Student: The target is a polyketide cyclase/dehydrase from Asticcacaulis: MALKVEKRIGIQTPVDTVYEILQDIEGWVQWSPIHKEAKGKLGFGAPVRFMEHYEGLGDWEINGFVSDWSPLSHIHIGVPKKFYEGSLIRFYELNILSDTACDFAIGAQFSGFLSEREGKKYRSYLREGFAKFAEALKAKAEGTI

The starting antibody Fv, numbered sequentially along each chain, is: VH: QVQLVQSGAEVKKPGSSVKVSCKASGGLFRHHPTSWVRQAPGQGLEWMGWILAALGMTNYAQKFQGRVIITADESSNTAYMELNSLKSEDTAVYYCAKTIKRTIPGEYGNTLRILEIWGQGTMVTVSS VL: DIVLTQTPLSLPVSLGDQASISCRSSQSLVNYDGNSNLHWYLQKPGQSPKLLIYKVSNRESGVPDRFSGSGSGTDFTLKISRVEAEDLGVYFCSQDHTGLTTTFGAGTKLELK

Co-folded model of the target and the binder:
């Protein structure tokens, strides 16, 4: 009983190149087309704040924490909600394809009846914004020499 | 297949240091963590720490903080574990191990800390 | 650190018996994502440890289906439906729930009566 909204993209760089960009959360405002604000640094339970903008939807504030983290593999941001609202997790995941290529996924997982309804309502806007994020990440990673 | 080959047995005096090597063959060195785990005679497994060579990142068990140094040489695909200020209690078999699997289908939060491939072990004996 | 307590520490069996080994965690291993990073290893006499089961119930490649893992929260179990001679040795559970660290249980020795 969970709704997942995600975009995947192949990136033609070693996975560590992409991870170094992703782990610098406060640097996201320099290259991400959807981030007006990005605050935080990695550490289990560490606070993370995003102010995101999605065309057609407007601003979306995320106040969360690092709920799971493994270097070169993934960063998950848990977003606290009232118990009857369900849960929201933002995820950023990497998979090694080769020494020179990796796969990146960005997304949101909505769990619980009310959260899933919210996710369905905004699904297309989130997919578009996630695609822009993923493409910008790819461009930044592949442009670095 | 990835294989881990460790350096040979060592006999050390108290107060000295030991440096055990772990050479990875068959690839997967740079982007896959190498962990060190020891086992005293007749005892259980004790995790010491790991290194992720691609990021130059290490993490140590609190018990060994300040005494253990884990390093990697990417040119030779070799990880090293150095343990300083040896005592008789440090007599153990020292293993290196690698995490290869990055994802588990259908699940988030996949771990890089599953120890899938193990070296043969290196006996370190600390005696006067 | 999260402490893993294994019971029993020694489990005498006859070949063909069912065996059950418990691992109890000092705190819940359920992540916010719903996963539990609890794993099982077997160390046969004179050998390096070998991964058997990862993330509670997933068998590693080449591990016979007579091995199964289960559990949630703080309580986890490894079962062997019919013990064979090659299954003798010491079984360890491990966790890497939070932080970038690992701990092991003390081990359960599976041995012939």
């Amino acid at each position: 009983m969970a709704l997942k909204v995600e975009k995947r993209i192949g990136i033609q760089t070693p996975v560590d190149t992409v991870y170094e960009i992703l782990q610098d959360i406060e640097g996201w405002v320099q290259w991400s087309p959807i981030h007006k604000e990005a605050k935080g640094k990695l550490g289990f339970g560490a606070p993370v704040r995003f102010m995101e903008h999605y065309e057609g939807l407007g601003d979306w504030e995320i106040n969360g924490f690092v709920s799971d983290w493994s270097p070169l593999s993934h960063i998950h941001i848990g977003v606290p909600k009232k118990f009857y609202e369900g849960s929201l997790i933002r995820f950023y995941e990497l998979n090694i394809l080769s020494d020179t290529a990796c796969d990146f996924a960005i997304g949101a997982q909505f769990s619980g009846f009310l959260s899933e309804r919210e996710g369905k309502k905004y699904r297309s806007y989130l997919r578009e914004g996630f695609a822009k994020f993923a493409e910008a990440l790819k461009a930044k990673a592949e442009g670095t020499i | 297949q990835v294989q881990l080959v460790q350096s040979g047995a060592e006999v050390k005096k108290p107060g000295s240091s030991v440096k055990v090597s772990c050479k990875a063959s068959g690839g997967l060195f740079r982007h896959h963590p190498t962990s060190w785990v020891r086992q005293a005679p007749g005892q259980g497994l004790e995790w010491m720490g790991w290194i992720l060579a691609a990021l130059g990142m290490t993490n140590y068990a609190q018990k060994f903080q300040g005494r253990v140094i884990i390093t990697a040489d990417e040119s030779s695909n070799t990880a090293y574990m150095e343990l300083n200020s040896l005592k008789s209690e440090d007599t153990a078999v020292y293993y290196c191990a690698k995490t290869i699997k990055r994802t588990i289908p259908g699940e988030y939060g996949n771990t890089l800390r599953i120890l899938e491939i193990w070296g043969q072990g290196t006996m370190v004996t600390v005696s006067s | 650190d999260i402490v893993l307590t294994q019971t029993p520490l020694s489990l005498p069996v006859s070949l063909g018996d069912q065996a059950s080994i418990s691992c109890r965690s000092s705190q819940s291993l359920v992540n916010y994502d719903g996963n539990s990073n609890l794993h099982w290893y077997l160390q046969k006499p004179g050998q390096s440890p070998k991964l058997l089961i990862y993330k509670v119930s997933n068998r590693e490649s080449g591990v016979p289906d007579r091995f199964s893992g289960s559990g949630s929260g703080t309580d986890f179990t490894l079962k062997i439906s019919r013990v064979e001679a090659e299954d003798l040795g010491v079984y360890f559970c491990s966790q890497d729930h939070t932080g970038l660290t690992t701990t092991f249980g003390a081990g359960t020795k599976l041995e012939l009566k």

Tutor: Every structure and every effect on binding discussed here is predicted by computer rather than measured.

Student: What does heavy M57F do?

Tutor: It scores far below its parent, the starting design. In CDR-H2, heavy M57 rests against target W69 and P71, while the mutant has no reliable placement. A flexible methionine may fit where a rigid ring cannot.

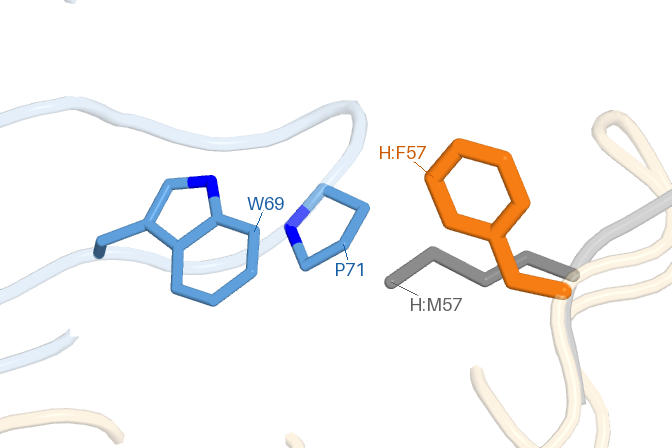
Heavy M57F beside target W69 and P71, with the old side chain gray, the new one orange and target residues blue. In every panel, a dashed line is a polar contact in that particular model; a bond that most other predictions lack is treated as absent in the text.

Student: And heavy L52N, in the same loop?

Tutor: This mutant is much less likely to bind, by the model. Heavy L52 covers target P71 and L72, and with asparagine the pose becomes uncertain. A polar amide is probably a poor partner for that nonpolar patch.

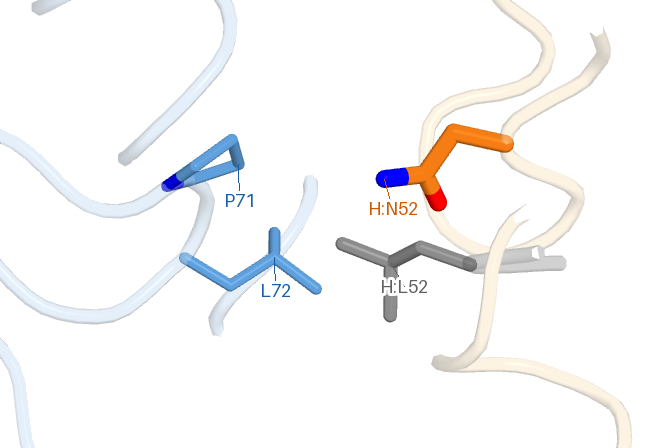
Heavy L52N beside target P71 and L72.

Student: What about heavy Y108N, in CDR-H3?

Tutor: It comes out far behind in the prediction. The tyrosine lies across target H76, F91, E93 and Q109. No trustworthy pose emerges with asparagine, which is presumably too small to span that surface.

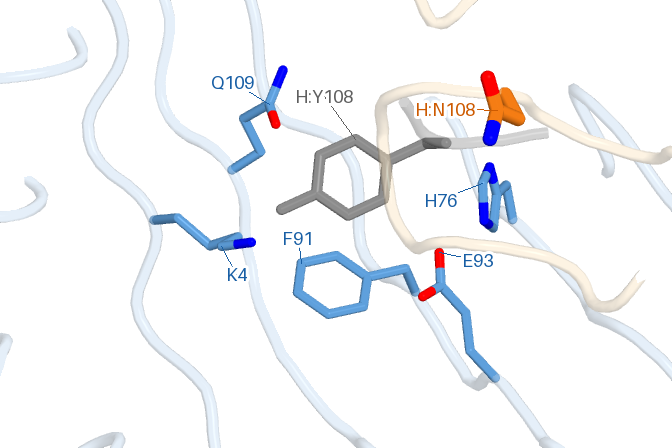
Heavy Y108N, laid onto the parent's pose, with target H76, F91, E93 and Q109.

Student: How does heavy K101R fare?

Tutor: It scores above the parent and takes its place. Neither side chain at this CDR-H3 position holds a steady contact with the target, and heavy Y108 loses touch with target E93. The swap preserves the positive charge, and the contacts do not explain the gain.

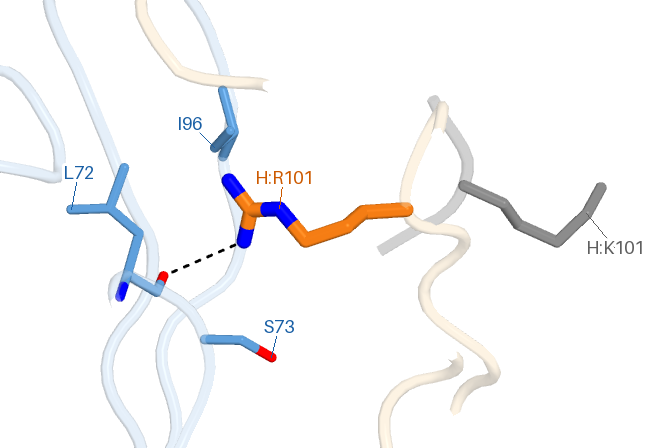
Heavy K101R with target L72, S73 and I96.

Student: What happens with light Y32N?

Tutor: It comes out about level, so the parent stays. In CDR-L1, light Y32 touches target F65, S67, G78 and I89 and hydrogen-bonds to the V79 backbone. With asparagine the pose shifts, keeping target I89 and adding a hydrogen bond to target H76. Heavy T103 also bonds to the target's I96 backbone, and heavy P105 meets target N95 and D103. These additions may offset the lost ring.

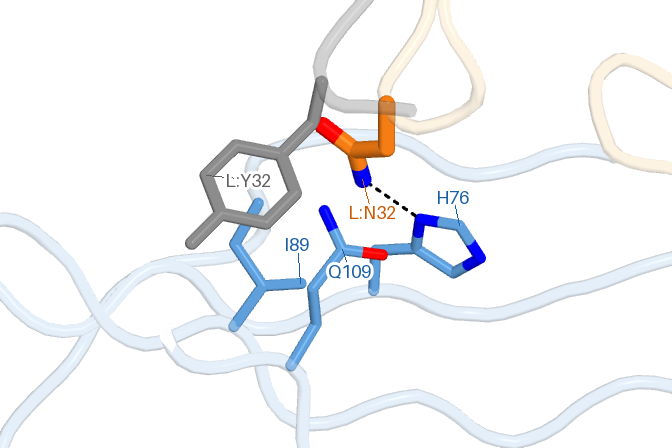
Light Y32N, with the parent laid onto the new pose, near target H76, I89 and Q109.

Student: And light L100P, in CDR-L3?

Tutor: The modelled interaction gets weaker. Leucine reaches target F44, W69 and P71, whereas proline keeps only F44, probably because its compact ring lacks the reach. Heavy A54 and L55 also lose their respective contacts with target D16 and E20.

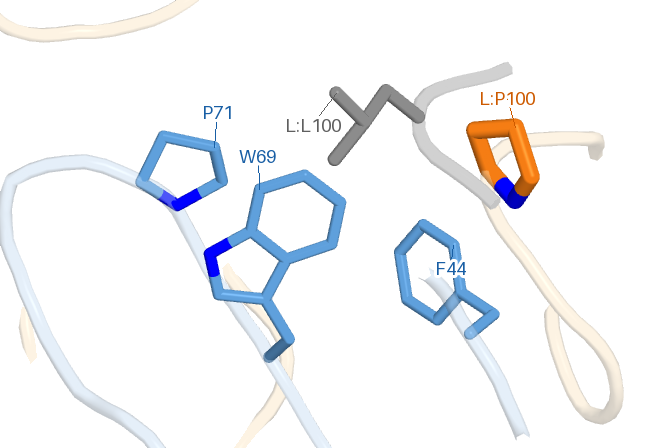
Light L100P beside target F44, W69 and P71.

Student: What comes of heavy R30A?

Tutor: It scores far below the parent. Heavy R30, in CDR-H1, forms a salt bridge with target D16. Alanine has neither the charge nor the length for that, and the mutant cannot be placed with confidence, suggesting that the bridge is an anchor.

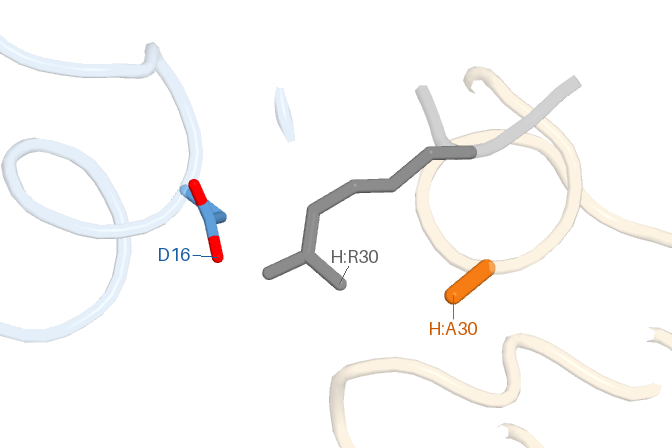
Heavy R30A beside target D16.

Student: Suppose heavy L52S and heavy R101Q come together?

Tutor: The pair comes out far behind, with no dependable pose. Serine removes the leucine that covers target P71 and L72, and glutamine removes a charge that has no steady target partner. The result echoes heavy L52N, although the two swaps' effects cannot be separated.

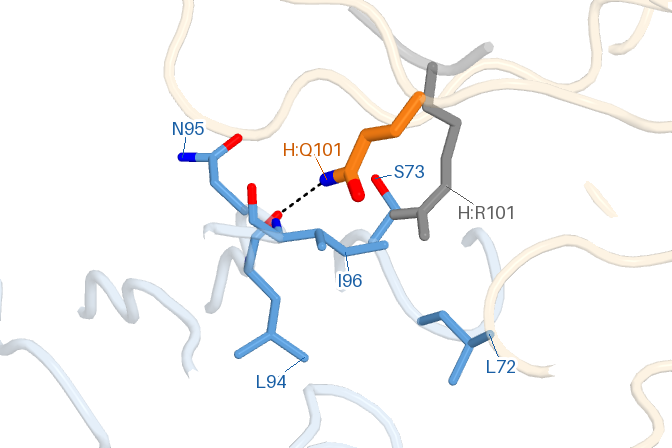
Heavy R101Q with target L72, S73, L94, N95 and I96.

Student: What about heavy L55Y?

Tutor: By the model, it is far less likely to bind. This CDR-H2 leucine sits among target Y19, E20 and L72, and tyrosine leaves the placement unresolved. The site may lack room for a longer, rigid side chain.

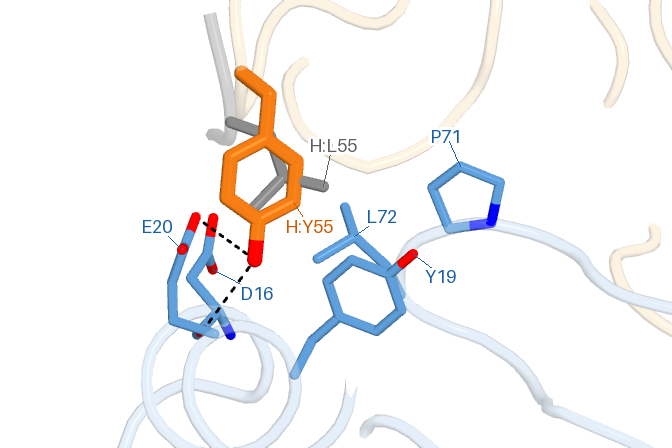
Heavy L55Y with target D16, Y19, E20, P71 and L72.

Student: And heavy N110P, in CDR-H3?

Tutor: The modelled interaction is essentially unchanged, and the swap is not kept. Asparagine only grazes target D68, H74 and H76, and proline has no lasting contact. Light D33 gains hydrogen bonds to target S67 and H76 and a contact with I89, without a net benefit.

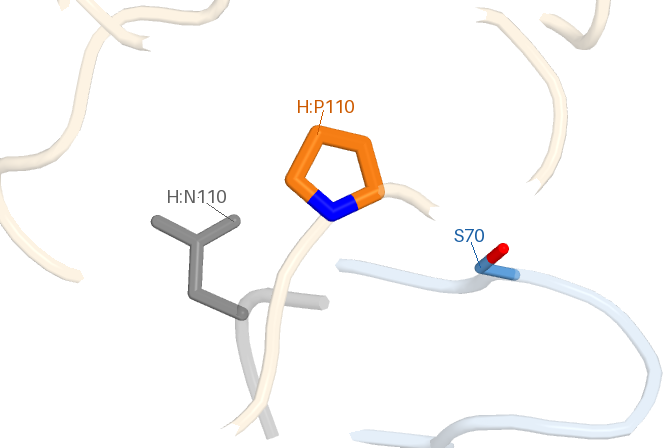
Heavy N110P, with the parent laid onto the new pose, near target S70.

Student: How does light T98Q do?

Tutor: It comes out ahead and becomes the parent, retaining heavy K101R. Threonine in CDR-L3 just brushes target F44, while glutamine settles against it. The longer side chain plausibly closes the gap to the ring.

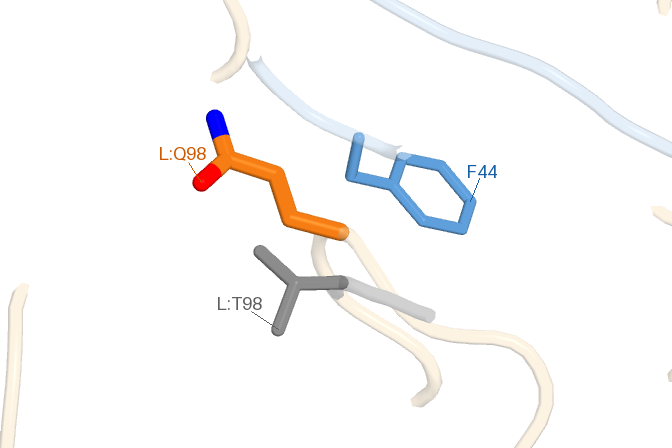
Light T98Q beside target F44.

Student: What does heavy R101H change?

Tutor: It scores about the same as the parent, so arginine stays. Histidine leans on target I96, where arginine has no steady contact, and heavy R113 gains a hydrogen bond to target S70. Extra contacts alone do not guarantee a better prediction.

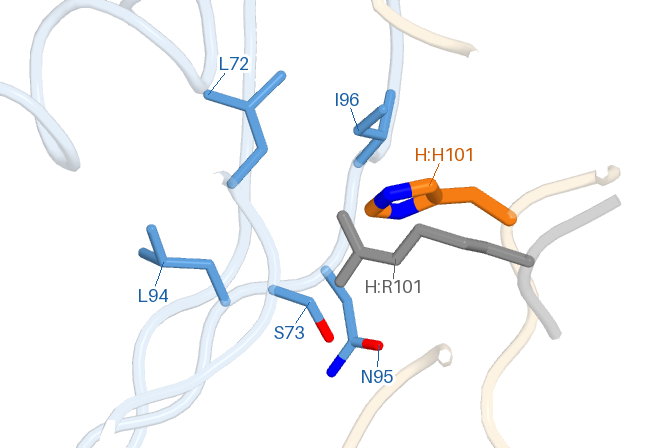
Heavy R101H with target L72, S73, L94, N95 and I96.

Student: And heavy L112Y together with light G99T?

Tutor: The modelled interaction gets stronger, and both swaps pass into the parent. In CDR-H3, leucine's contact with target S73 gives way to tyrosine's faint touch on H74. Light position 99 skims target F44 either way, but its neighbour, light Q98, gains a hydrogen bond to the target's S67 backbone. That bond may contribute, though neither swap can be credited alone.

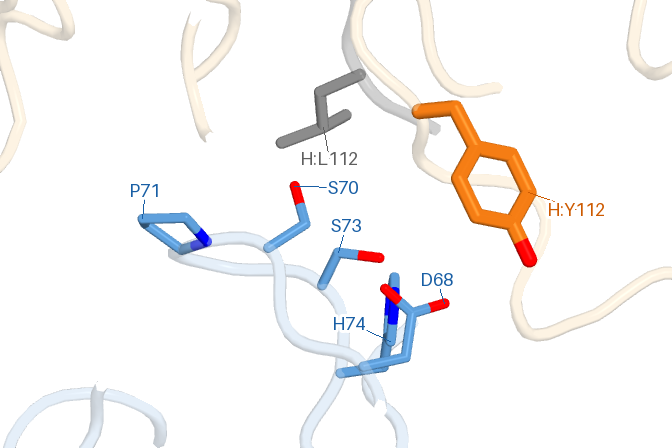
Heavy L112Y with target D68, S70, P71, S73 and H74.

Student: What does light Y32N do in this parent?

Tutor: Here it scores below the parent. Tyrosine lies against target F65, S67, G78, S87 and I89 and bonds to the V79 backbone, while asparagine hardly reaches F65 and S67. Light Q98 also loses its bond to target S67. The contacts gained by the earlier Y32N mutant do not reappear, which may be why the same swap now has a cost.

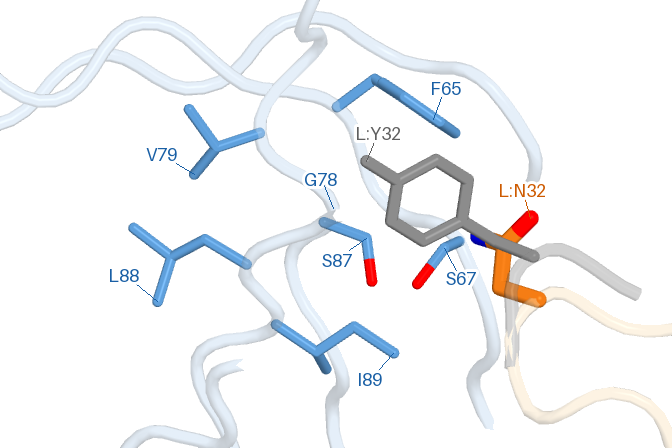
Light Y32N with target F65, S67, G78, V79, S87 and I89.

Student: What about heavy R30Y with heavy Y112F?

Tutor: That mutant is less likely to bind, by the model. Tyrosine at heavy 30 gives up the salt bridge to target D16 and finds no stable replacement. Heavy F112 meets target S70 and P71, while heavy M57 loses target W69. The missing bridge is a plausible cause, given heavy R30A, but it is not isolated here.

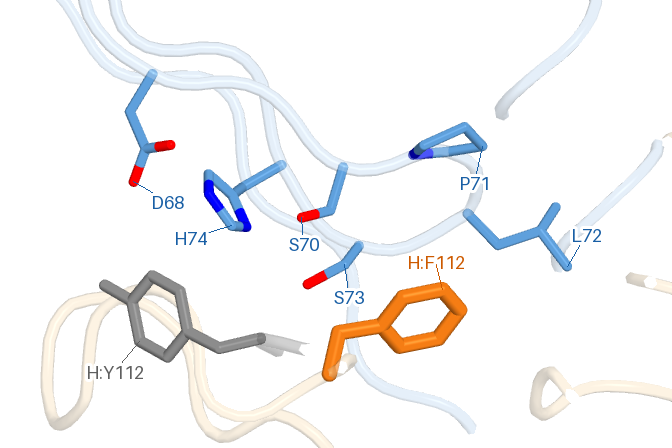
Heavy Y112F with target S70, P71 and H74.

Student: And heavy Y112W with light Y32Q?

Tutor: It comes out behind in the prediction. Tryptophan trades a glancing contact with target H74 for packing against S70 and P71. Glutamine keeps target S67 and I89 but loses F65, G78, S87 and the V79 backbone bond. Losing the light-chain ring may again matter, though tryptophan could share the blame.

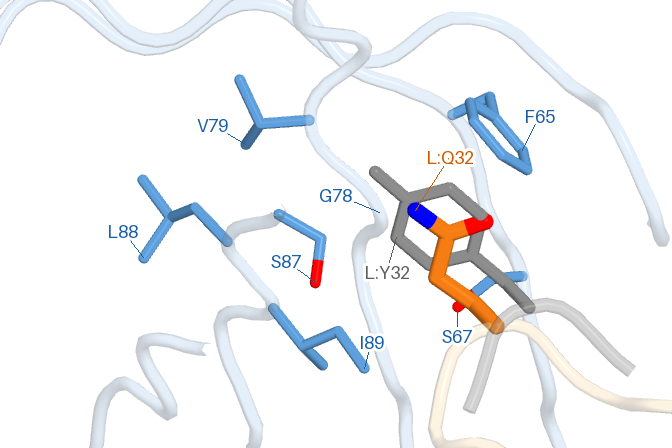
Light Y32Q with target F65, S67, G78, V79, S87 and I89.

Student: Which design is best overall?

Tutor: The one carrying heavy K101R and L112Y with light T98Q and G99T. It scores far above the start, and its interface is confidently predicted. In this complex, heavy R101 does engage the target, touching S73 and hydrogen-bonding to the backbones of L72 and L94, and heavy Y108 again touches target E93.

Its sequence is: VH: QVQLVQSGAEVKKPGSSVKVSCKASGGLFRHHPTSWVRQAPGQGLEWMGWILAALGMTNYAQKFQGRVIITADESSNTAYMELNSLKSEDTAVYYCAKTIRRTIPGEYGNTYRILEIWGQGTMVTVSS VL: DIVLTQTPLSLPVSLGDQASISCRSSQSLVNYDGNSNLHWYLQKPGQSPKLLIYKVSNRESGVPDRFSGSGSGTDFTLKISRVEAEDLGVYFCSQDHQTLTTTFGAGTKLELK

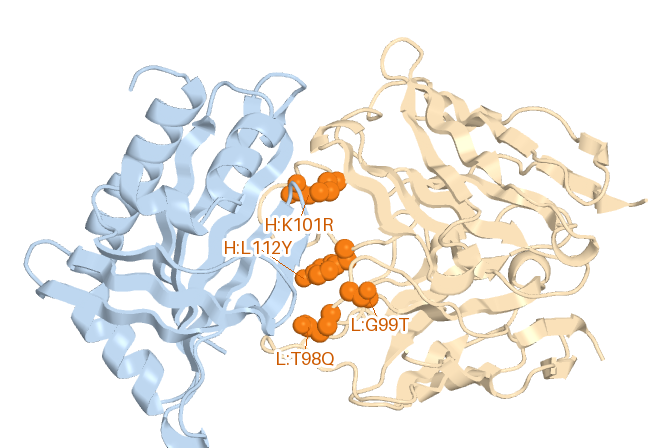
The whole final complex, with the target pale blue, the binder pale orange and side chains that differ from the start as orange spheres.

Student: So what does this target want from a binder?

Tutor: The predictions favor arginine at heavy 30, pairing with target D16, which heavy H31 also hydrogen-bonds. They favor nonpolar, nonaromatic side chains at heavy L52, L55 and M57 and light L100, over the target's Y19, F44, W69, P71 and L72. Tyrosine is preferred at heavy 108 and, in the final background, at light 32. Glutamine at light 98 suits target F44, and arginine at heavy 101 beats lysine, with histidine about equal to arginine where tried. Heavy Y112 and light T99 are supported only as a pair.

The predictions argue against removing the charge at heavy 30, putting polar residues at heavy 52, placing aromatic rings at heavy 55 or 57, introducing proline at light 100, or shrinking heavy Y108 or light Y32 to an amide.